Our target is the large subunit of exodeoxyribonuclease VII from Duncaniella, or possibly one domain of it: MSSSSAITLEEFTSRIAGAVNGAPGLAGIWVVAETSDVRRSGHCYLELVQKHPVTGDPVARLRGTIWRGTFAQIDMKFSEATGQRLESGMKVMVRVTASFHPAYGLSANITDIDPSYTIGDLMRRRLEILNRLRAEGIINLNREVEW

We start from this minibinder of 94 residues: GLEDFKRLLARLEELRRAGDAKGFIELARSFLRANPDMAAAFKDYEGFDPFDMLDDLEDLDDEEDLEISMKTALTALTGFYYAQKQKAERAAAQ

Modelled complex:
């Protein structure tokens, strides 16, 4: 077979870029994930991670960017609703647009947040802690203590 | 149009490789000012103002942060380019 049938890596990654960028279902989409490695250096850079609920192993990850002006709006909205600034280790629902660059890879741009998801997660975790304390007998040892 | 934007991306990549962040920012800003329809379309697609992105880069003084931010900007600009190219190709196929 002729070597002229082969394509360059640049051509192949350009085809990937054409398939990803502007694709239906990859722009302006709400995604649930955990924040990791949040870094503020002009912009906010982070990793979005989904962990297996039992093993804790990562099942998905995607690097993300929140541009400085957008971050100010997102952080204010998030802190007003949750009482916390956006940091690493938080479960969030964020609005993302995927971008693929042939040389720099895949990333997400984050443009909005829905704090309701985080509030729901915090309440669920509080209930789990209370249930664990009851199962360990700590609540039974002091019946006047409220949680 | 799109061919001019493609040439912009190539020139921005050259400036990034040279470590010329000032040149990168000036060229991108000048292009977007000369092409306000594309700047507006970028904002609609990406959800942020491209001029704010460039202002943010201009405020950075650490070489590593500048390098990362230029690559990030190129990724967003490239995503926009391919989205617009697909839109044009779909329109032409009718």
């Amino acid at each position: 077979m002729s070597s002229s049938s082969a394509i360059t890596l640049e051509e192949f990654t350009s085809r990937i870029a054409g398939a990803v960028n502007g694709a239906p279902g990859l722009a302006g989409i709400w995604v649930v994930a955990e924040t990791s490695d949040v870094r503020r250096s002009g912009h906010c850079y982070l990793e979005l991670v989904q962990k297996h609920p039992v093993t804790g192993d990562p099942v998905a990850r995607l690097r993300g960017t929140i541009w400085r002006g957008t971050f100010a709006q997102i952080d204010m909205k998030f802190s007003e609703a949750t009482g916390q600034r956006l940091e690493s280790g938080m479960k969030v629902m964020v609005r993302v647009t995927a971008s693929f660059h042939p040389a720099y890879g895949l990333s997400a741009n984050i443009t909005d947040i829905d704090p309701s998801y985080t509030i729901g997660d915090l309440m669920r975790r509080r209930l789990e802690i209370l249930n664990r304390l009851r199962a360990e007998g700590i609540i039974n040892l002091n019946r006047e203590v409220e949680w | 149009g799109l061919e001019d934007f493609k040439r912009l991306l190539a020139r921005l990549e050259e400036l990034r490789r040279a470590g010329d962040a000032k040149g990168f920012i000036e060229l991108a800003r000048s292009f977007l000012r000369a092409n306000p329809d594309m700047a507006a379309a970028f904002k609609d697609y990406e959800g942020f103002d491209p001029f704010d992105m460039l202002d943010d880069l201009e405020d950075l003084d650490d070489e590593e942060d500048l390098e990362i931010s230029m690559k990030t900007a190129l990724t967003a600009l490239t995503g926009f380019y391919y989205a617009q190219k697909q839109k044009a190709e779909r329109a032409a196929a009718q």

Every structure and outcome we will discuss comes from computational prediction, and real binding may differ.

The site centres on target strands carrying Tyr45, Thr97, Ser99, His101, Tyr104 and Asn109. On one side lie the target's His43, Trp67 and Arg68; on another, a helix runs through Ala17 and Gly18 into a loop at Asn21 and Gly22. The binder lays its fifth helix across this surface, supported by its first, third and fourth. Each trial makes one replacement in the best design so far.

## Trial 1: M53R

We evaluate M53R, and the predicted verdict is strongly detrimental. Met53, in the binder's fourth helix, rests against the target's Trp67. With arginine there, the binder can no longer be placed reliably, so we have no new contacts to read. Presumably a charged group is a poor substitute for a nonpolar chain against that aromatic ring. We keep methionine.

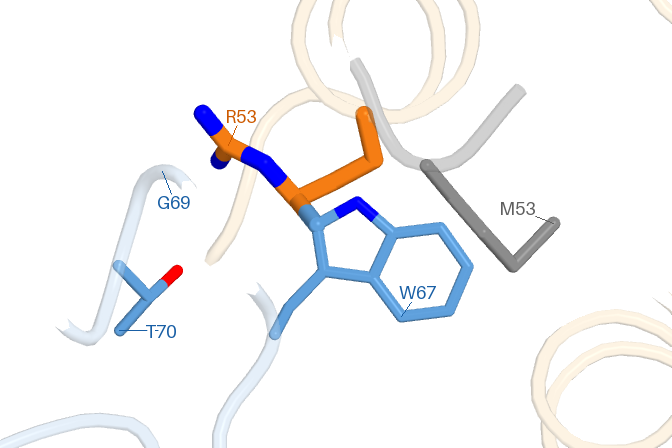
M53R near the target's Trp67, Gly69 and Thr70, with the old side chain gray, the new one orange and target residues blue. The close-ups each come from a single predicted structure, whose polar contacts are dashed; some don't hold up in repeat predictions, and the text doesn't count them.

## Trial 2: E46R

E46R leaves the binder's modelled hold looser than that of the best design so far. Glu46, in the third helix, hydrogen bonds through its backbone to the target's Asn109. Arginine bonds instead to the target's Ser99 and Ala98 backbone, while the binder's Thr75 loses its contact with Ser99. The new bonds may not repay what they displace, and glutamate stays.

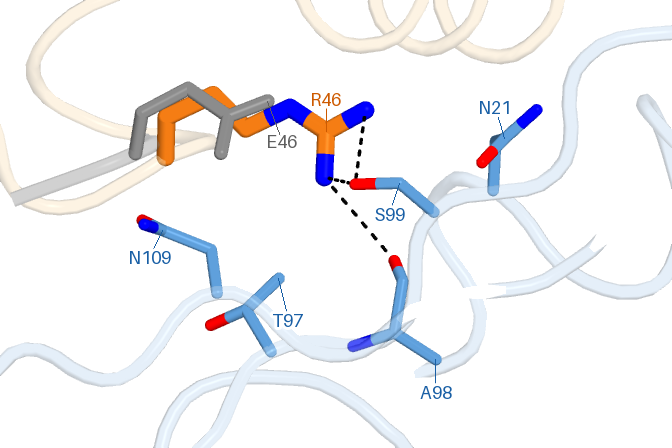
E46R with the target's Ala98, Ser99 and Asn109.

## Trial 3: D56H

Checked in silico, D56H looks like a downgrade. Asp56, in the fourth helix, lies against the target's His43 and Arg68, forming both a salt bridge and a backbone hydrogen bond with that arginine. Histidine keeps those neighbours, hydrogen bonds to Arg68 and also reaches the target's Trp67, but makes no salt bridge. Either the lost charge or the bulkier ring could be responsible. We leave it behind.

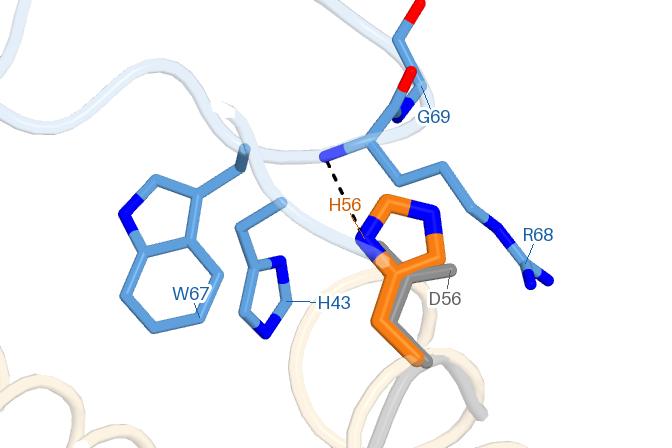
D56H beside the target's His43, Trp67 and Arg68.

## Trial 4: Q86K

For Q86K, the computed verdict is beneficial. Gln86, late in the fifth helix, hydrogen bonds to the target's backbone at Gly18 and Asn21. Lysine keeps both bonds, adds one to the Ala19 backbone and rests against Gly22. The end of a helix typically exposes carbonyl oxygens, which would plausibly welcome a positive amino group on a long, flexible chain. We carry Q86K forward.

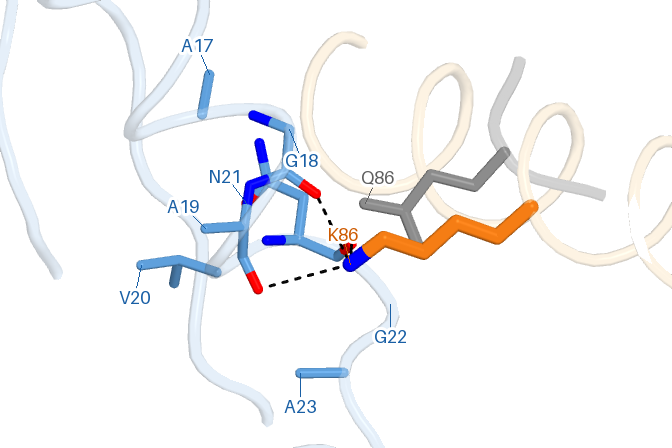
Q86K with the target's Gly18, Ala19, Asn21 and Gly22.

## Trial 5: G79E

G79E makes the predicted hold much looser. Gly79, in the fifth helix, only grazes the target's Asn21 and Ser99, and with glutamate the prediction finds no dependable arrangement of the complex. My inference is that the helix passes too close to the target here to accommodate a long, charged side chain. A residue with little contact can still matter by being small. Glycine remains.

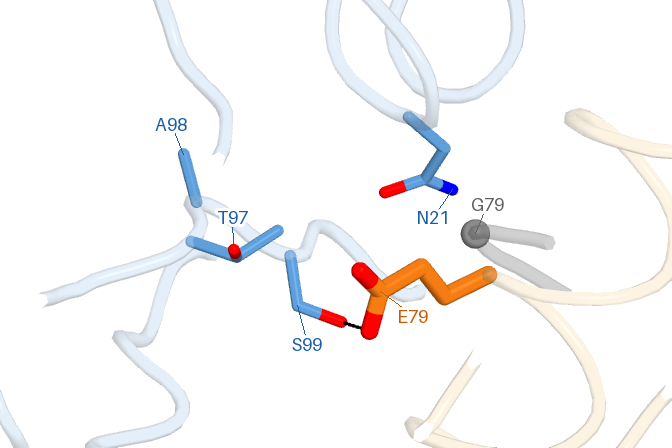
G79E near the target's Asn21, Thr97 and Ser99.

## Trial 6: Y45H

In the computation, Y45H looks like a major downgrade. This is the binder's own Tyr45, in the third helix, which hydrogen bonds to the target's Gly22 backbone and nestles against Gly22, Ala27 and Thr97. Histidine merely brushes them, and the binder's Ala73 also loses contact with the target's Trp67. The shorter side chain probably cannot span the gap that tyrosine fills, so we retain tyrosine.

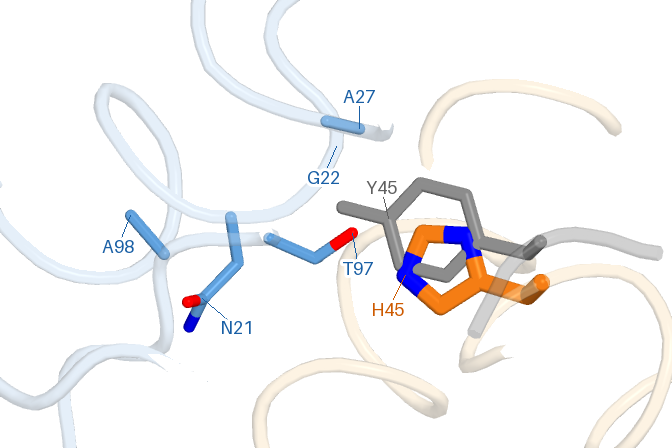
The binder's Y45H with the target's Gly22, Ala27 and Thr97.

## Trial 7: K86N

We assess K86N, and it is predicted to be highly detrimental. Asparagine still hydrogen bonds to the target's backbone at Gly18 and Asn21, but gives up lysine's bond to Ala19 and its contact with Gly22. Those are exactly the contacts lysine added over glutamine, which suggests that reach, positive charge or both matter here. Lys86 stays in the binder.

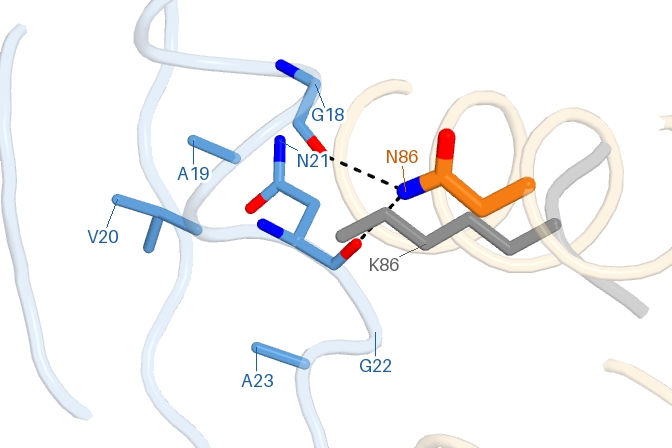
K86N beside the target's Gly18, Ala19, Asn21 and Gly22.

## Trial 8: Y82L

With Y82L, the expected grip is far looser than in the best design so far. Tyr82, in the fifth helix, covers the target's Ala17, Gly18 and Asn21. Leucine no longer covers Gly18, and the binder's Lys86 loses its bond to the target's Ala19 backbone. A flat ring may lie over glycine better than a branched chain does, and may help position the lysine one turn away. We keep tyrosine.

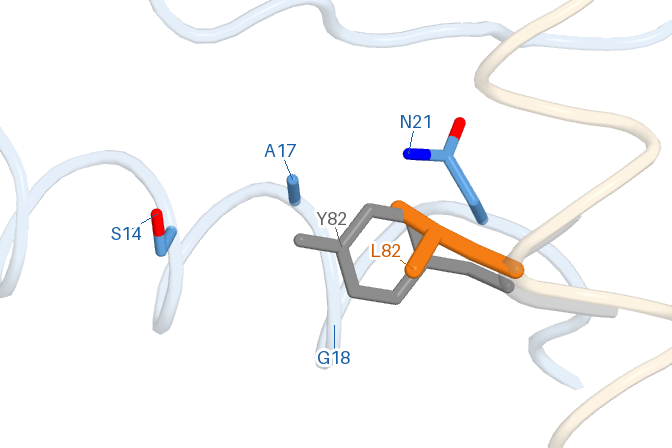
Y82L with the target's Ala17, Gly18 and Asn21.

## Trial 9: D56S

Checked computationally, D56S looks like an upgrade. In the best design so far, the binder's Asp56 touches the target's His43 and Arg68 and bonds to the Gly69 backbone; its earlier salt bridge is absent. Serine sits against His43 and Trp67 and bonds to the Arg68 backbone. Elsewhere, the binder's Phe48 and Leu60 gain contact with the target's Thr111 and Ser41, respectively, and the binder's Asp52 bonds to the Gly69 backbone.

So negative charge is dispensable here. Taken with histidine, this suggests that a small polar residue lets the surrounding surfaces settle together. D56S joins Q86K.

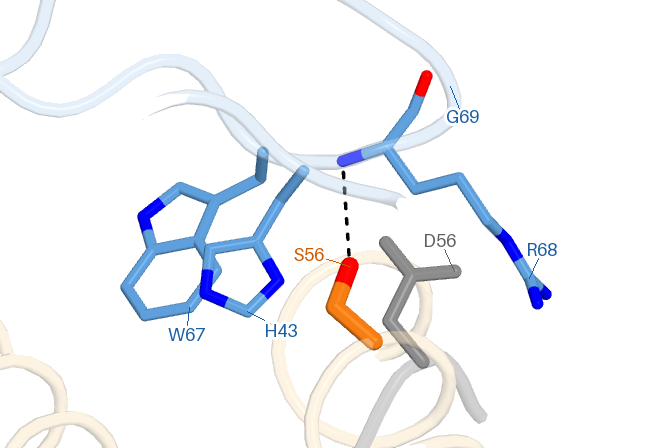
D56S with the target's His43, Trp67, Arg68 and Gly69.

## Trial 10: S69G

The predicted verdict on S69G is inconsequential. Ser69, in the fifth helix, hydrogen bonds to the target's His43 and Tyr45, whereas glycine only skims the target's Tyr45 and Trp67. The contacts do not explain why this costs so little, although hydrogen bonds often bring little net gain when water can replace them. We stay with serine.

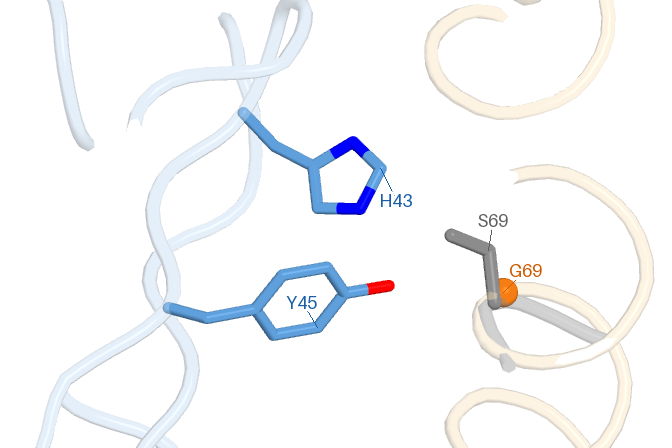
S69G beside the target's His43 and Tyr45.

## Trial 11: T72E

T72E tightens the modelled hold on the target. Thr72, in the fifth helix, rests on the target's Tyr45, Thr65 and Trp67. Glutamate keeps the aromatic neighbours, trades Thr65 for a salt bridge with the target's Arg63, and hydrogen bonds to its Ser107. The binder's Asp52 loses its bond to the target's Gly69. Glutamate appears to suit this mixed surface, with its carbon chain against the rings and its carboxylate reaching polar partners. We carry T72E forward too.

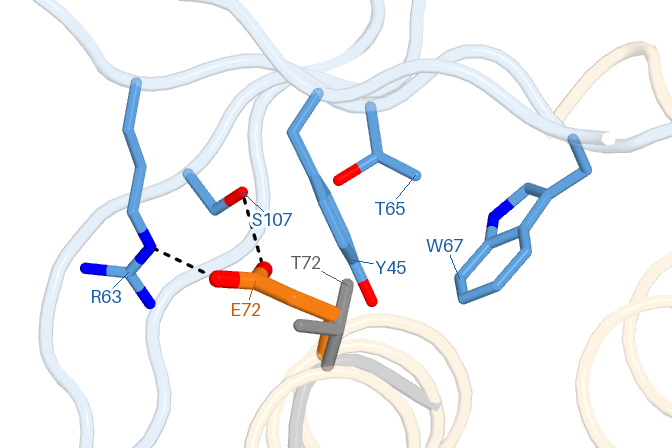
T72E among the target's Tyr45, Arg63, Thr65, Trp67 and Ser107.

## Trial 12: E46Q

In silico, E46Q looks like a wash. By now the binder's Glu46 hydrogen bonds to the target's Ser99, and glutamine does the same, while the binder's Lys86 regains contact with the target's Gly22. The negative charge seems unnecessary, so arginine's earlier problem may have been its length or positive charge. We keep glutamate.

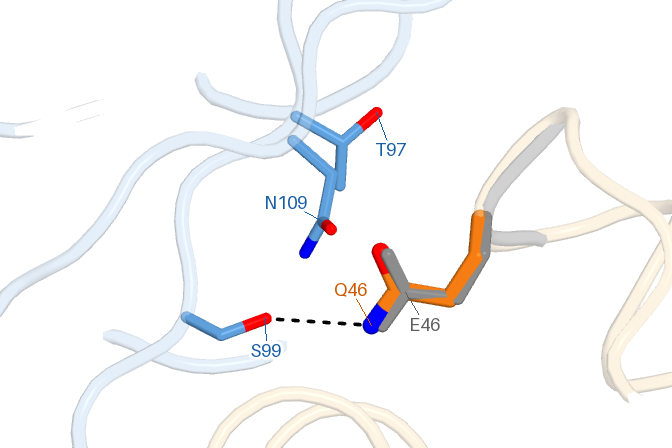
E46Q with the target's Thr97, Ser99 and Asn109.

## Trial 13: K71W

We evaluate K71W, and the computed verdict is severely detrimental. Lys71, in the fifth helix, lies along the target's Tyr104. Tryptophan yields no trustworthy placement of the binder, so its contacts are unknown. Pairing aromatic rings can be favourable, but a broad, rigid indole may simply not fit where a slender chain does. Lysine stays.

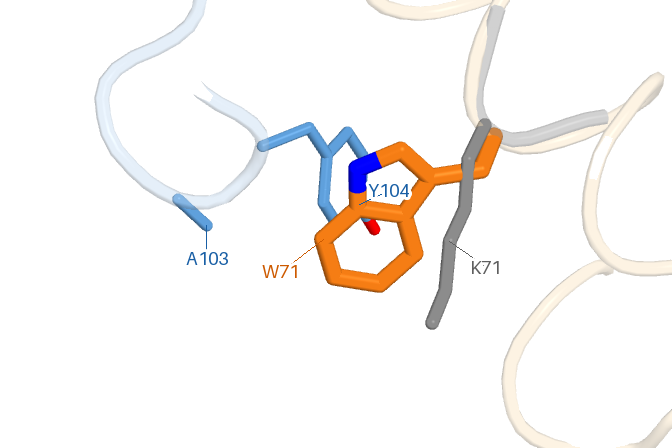
K71W laid onto the earlier design's pose, near the target's Ala103 and Tyr104.

## Trial 14: E72P

E72P loosens the predicted hold. Of glutamate's target partners, proline keeps only Trp67, losing Tyr45, the Arg63 salt bridge and the Ser107 hydrogen bond. The binder's Ser69 also loses its backbone bond to the target's Tyr45. New contacts from the binder's Ala73 and Thr75 to the target's Trp67 and Phe100, respectively, apparently fail to compensate, and proline may also strain the helix. We retain glutamate.

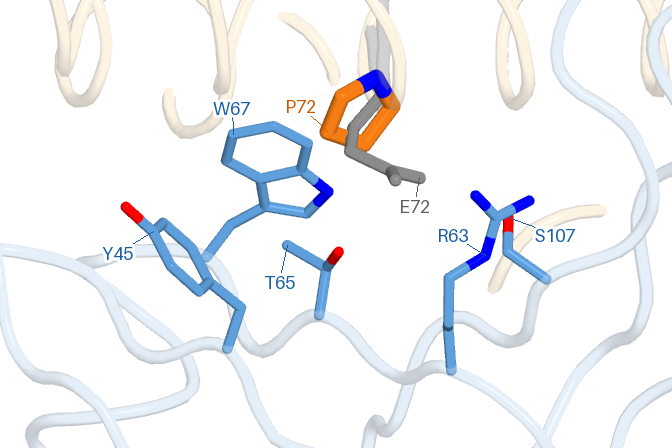
E72P with the target's Tyr45, Arg63, Trp67 and Ser107.

## Trial 15: K71R

Run through the prediction, K71R looks like an even trade. Arginine lies against the target's Tyr104 just as lysine does. Set beside tryptophan, this suggests that the position accommodates long, flexible, positive side chains, though we cannot separate shape from charge. The replacement is not carried forward.

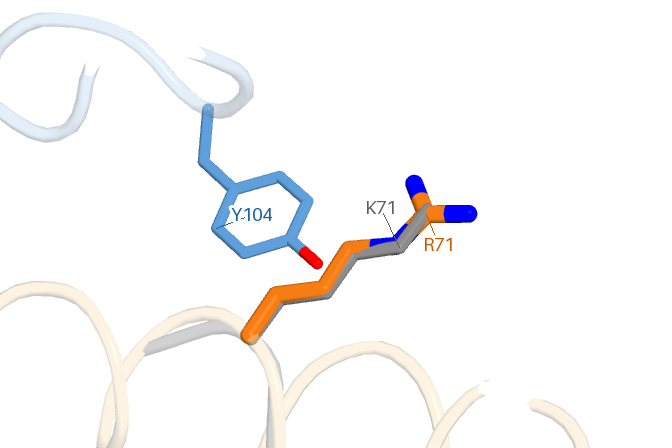
K71R beside the target's Tyr104.

## Trial 16: E13M

For E13M, the modelled verdict is inconsequential. Glu13, in the first helix, hydrogen bonds to the target's Tyr104, and methionine leans against that residue instead. The binder's Asp65 also gains a backbone bond to the target's Tyr45. Tyrosine offers both a hydroxyl and a nonpolar ring, so one kind of contact may stand in for the other. Glutamate remains.

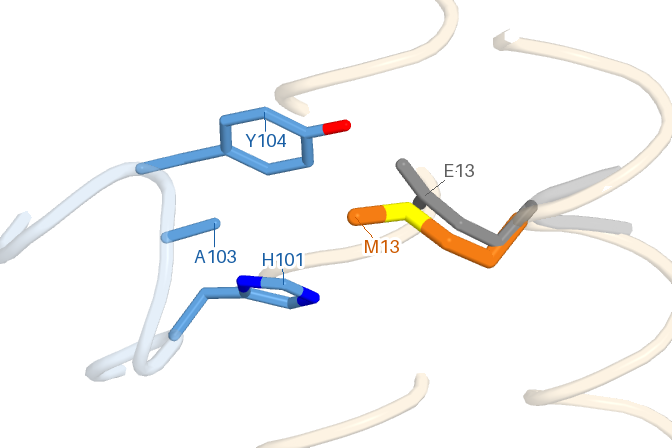
E13M near the target's His101, Ala103 and Tyr104.

## Trial 17: A73G

A73G leaves the expected hold about as it was. In the best design so far, Ala73 of the fifth helix makes only glancing contact with the target's Trp67, and so does glycine. The methyl group seems to contribute little to the interface, and we leave alanine in place.

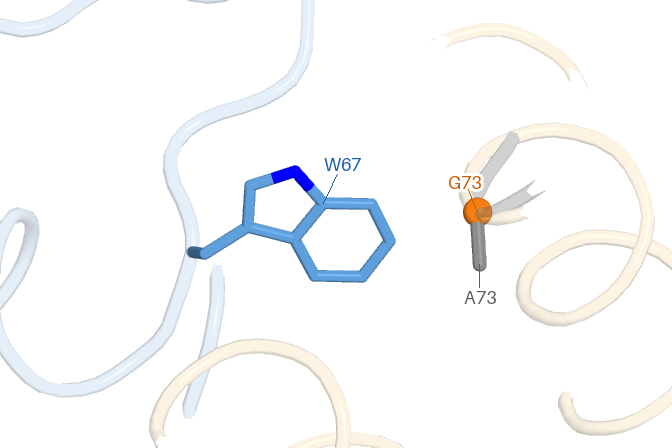
A73G beside the target's Trp67.

## What the target asks for

The best design overall combines D56S+T72E+Q86K. It is predicted to be far better than the start, with a confidently modelled interface.

Here is its sequence: GLEDFKRLLARLEELRRAGDAKGFIELARSFLRANPDMAAAFKDYEGFDPFDMLDSLEDLDDEEDLEISMKEALTALTGFYYAQKKKAERAAAQ

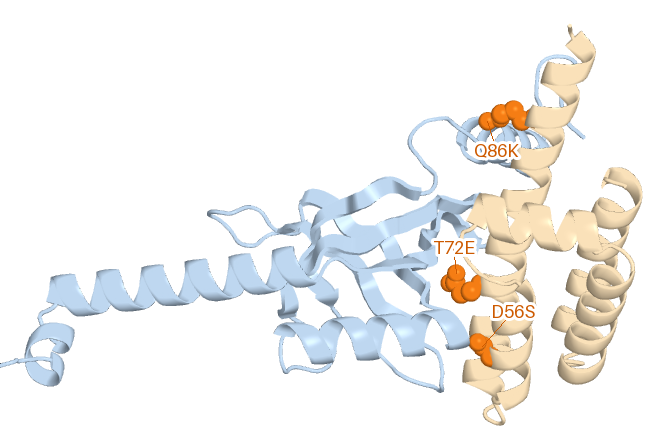
The whole final complex, with the target pale blue, the binder pale orange and the side chains that differ from the start as orange spheres.

The predictions favor a fifth helix with well-placed charges: glutamate at binder position 72 to meet the target's Arg63 and Ser107, and lysine at 86 to reach the target's backbone at Gly18, Ala19 and Asn21. They favor tyrosines at binder positions 45 and 82, covering the target's Gly22 and Gly18. Around the target's Trp67, they prefer nonpolar methionine at binder position 53 and small, polar serine at 56. Binder position 79 appears to need very little bulk, and 71 a flexible lysine or arginine along the target's Tyr104.

There is some freedom elsewhere in the binder: methionine at 13, glutamine at 46 and glycine at 69 or 73, each tried alone, change little. What the predictions advise against is arginine at 46 or 53, larger side chains such as histidine at 56, tryptophan at 71 or glutamate at 79, proline at 72, and shorter side chains at 45, 82 and 86, which together hold the target where its helix turns into a loop.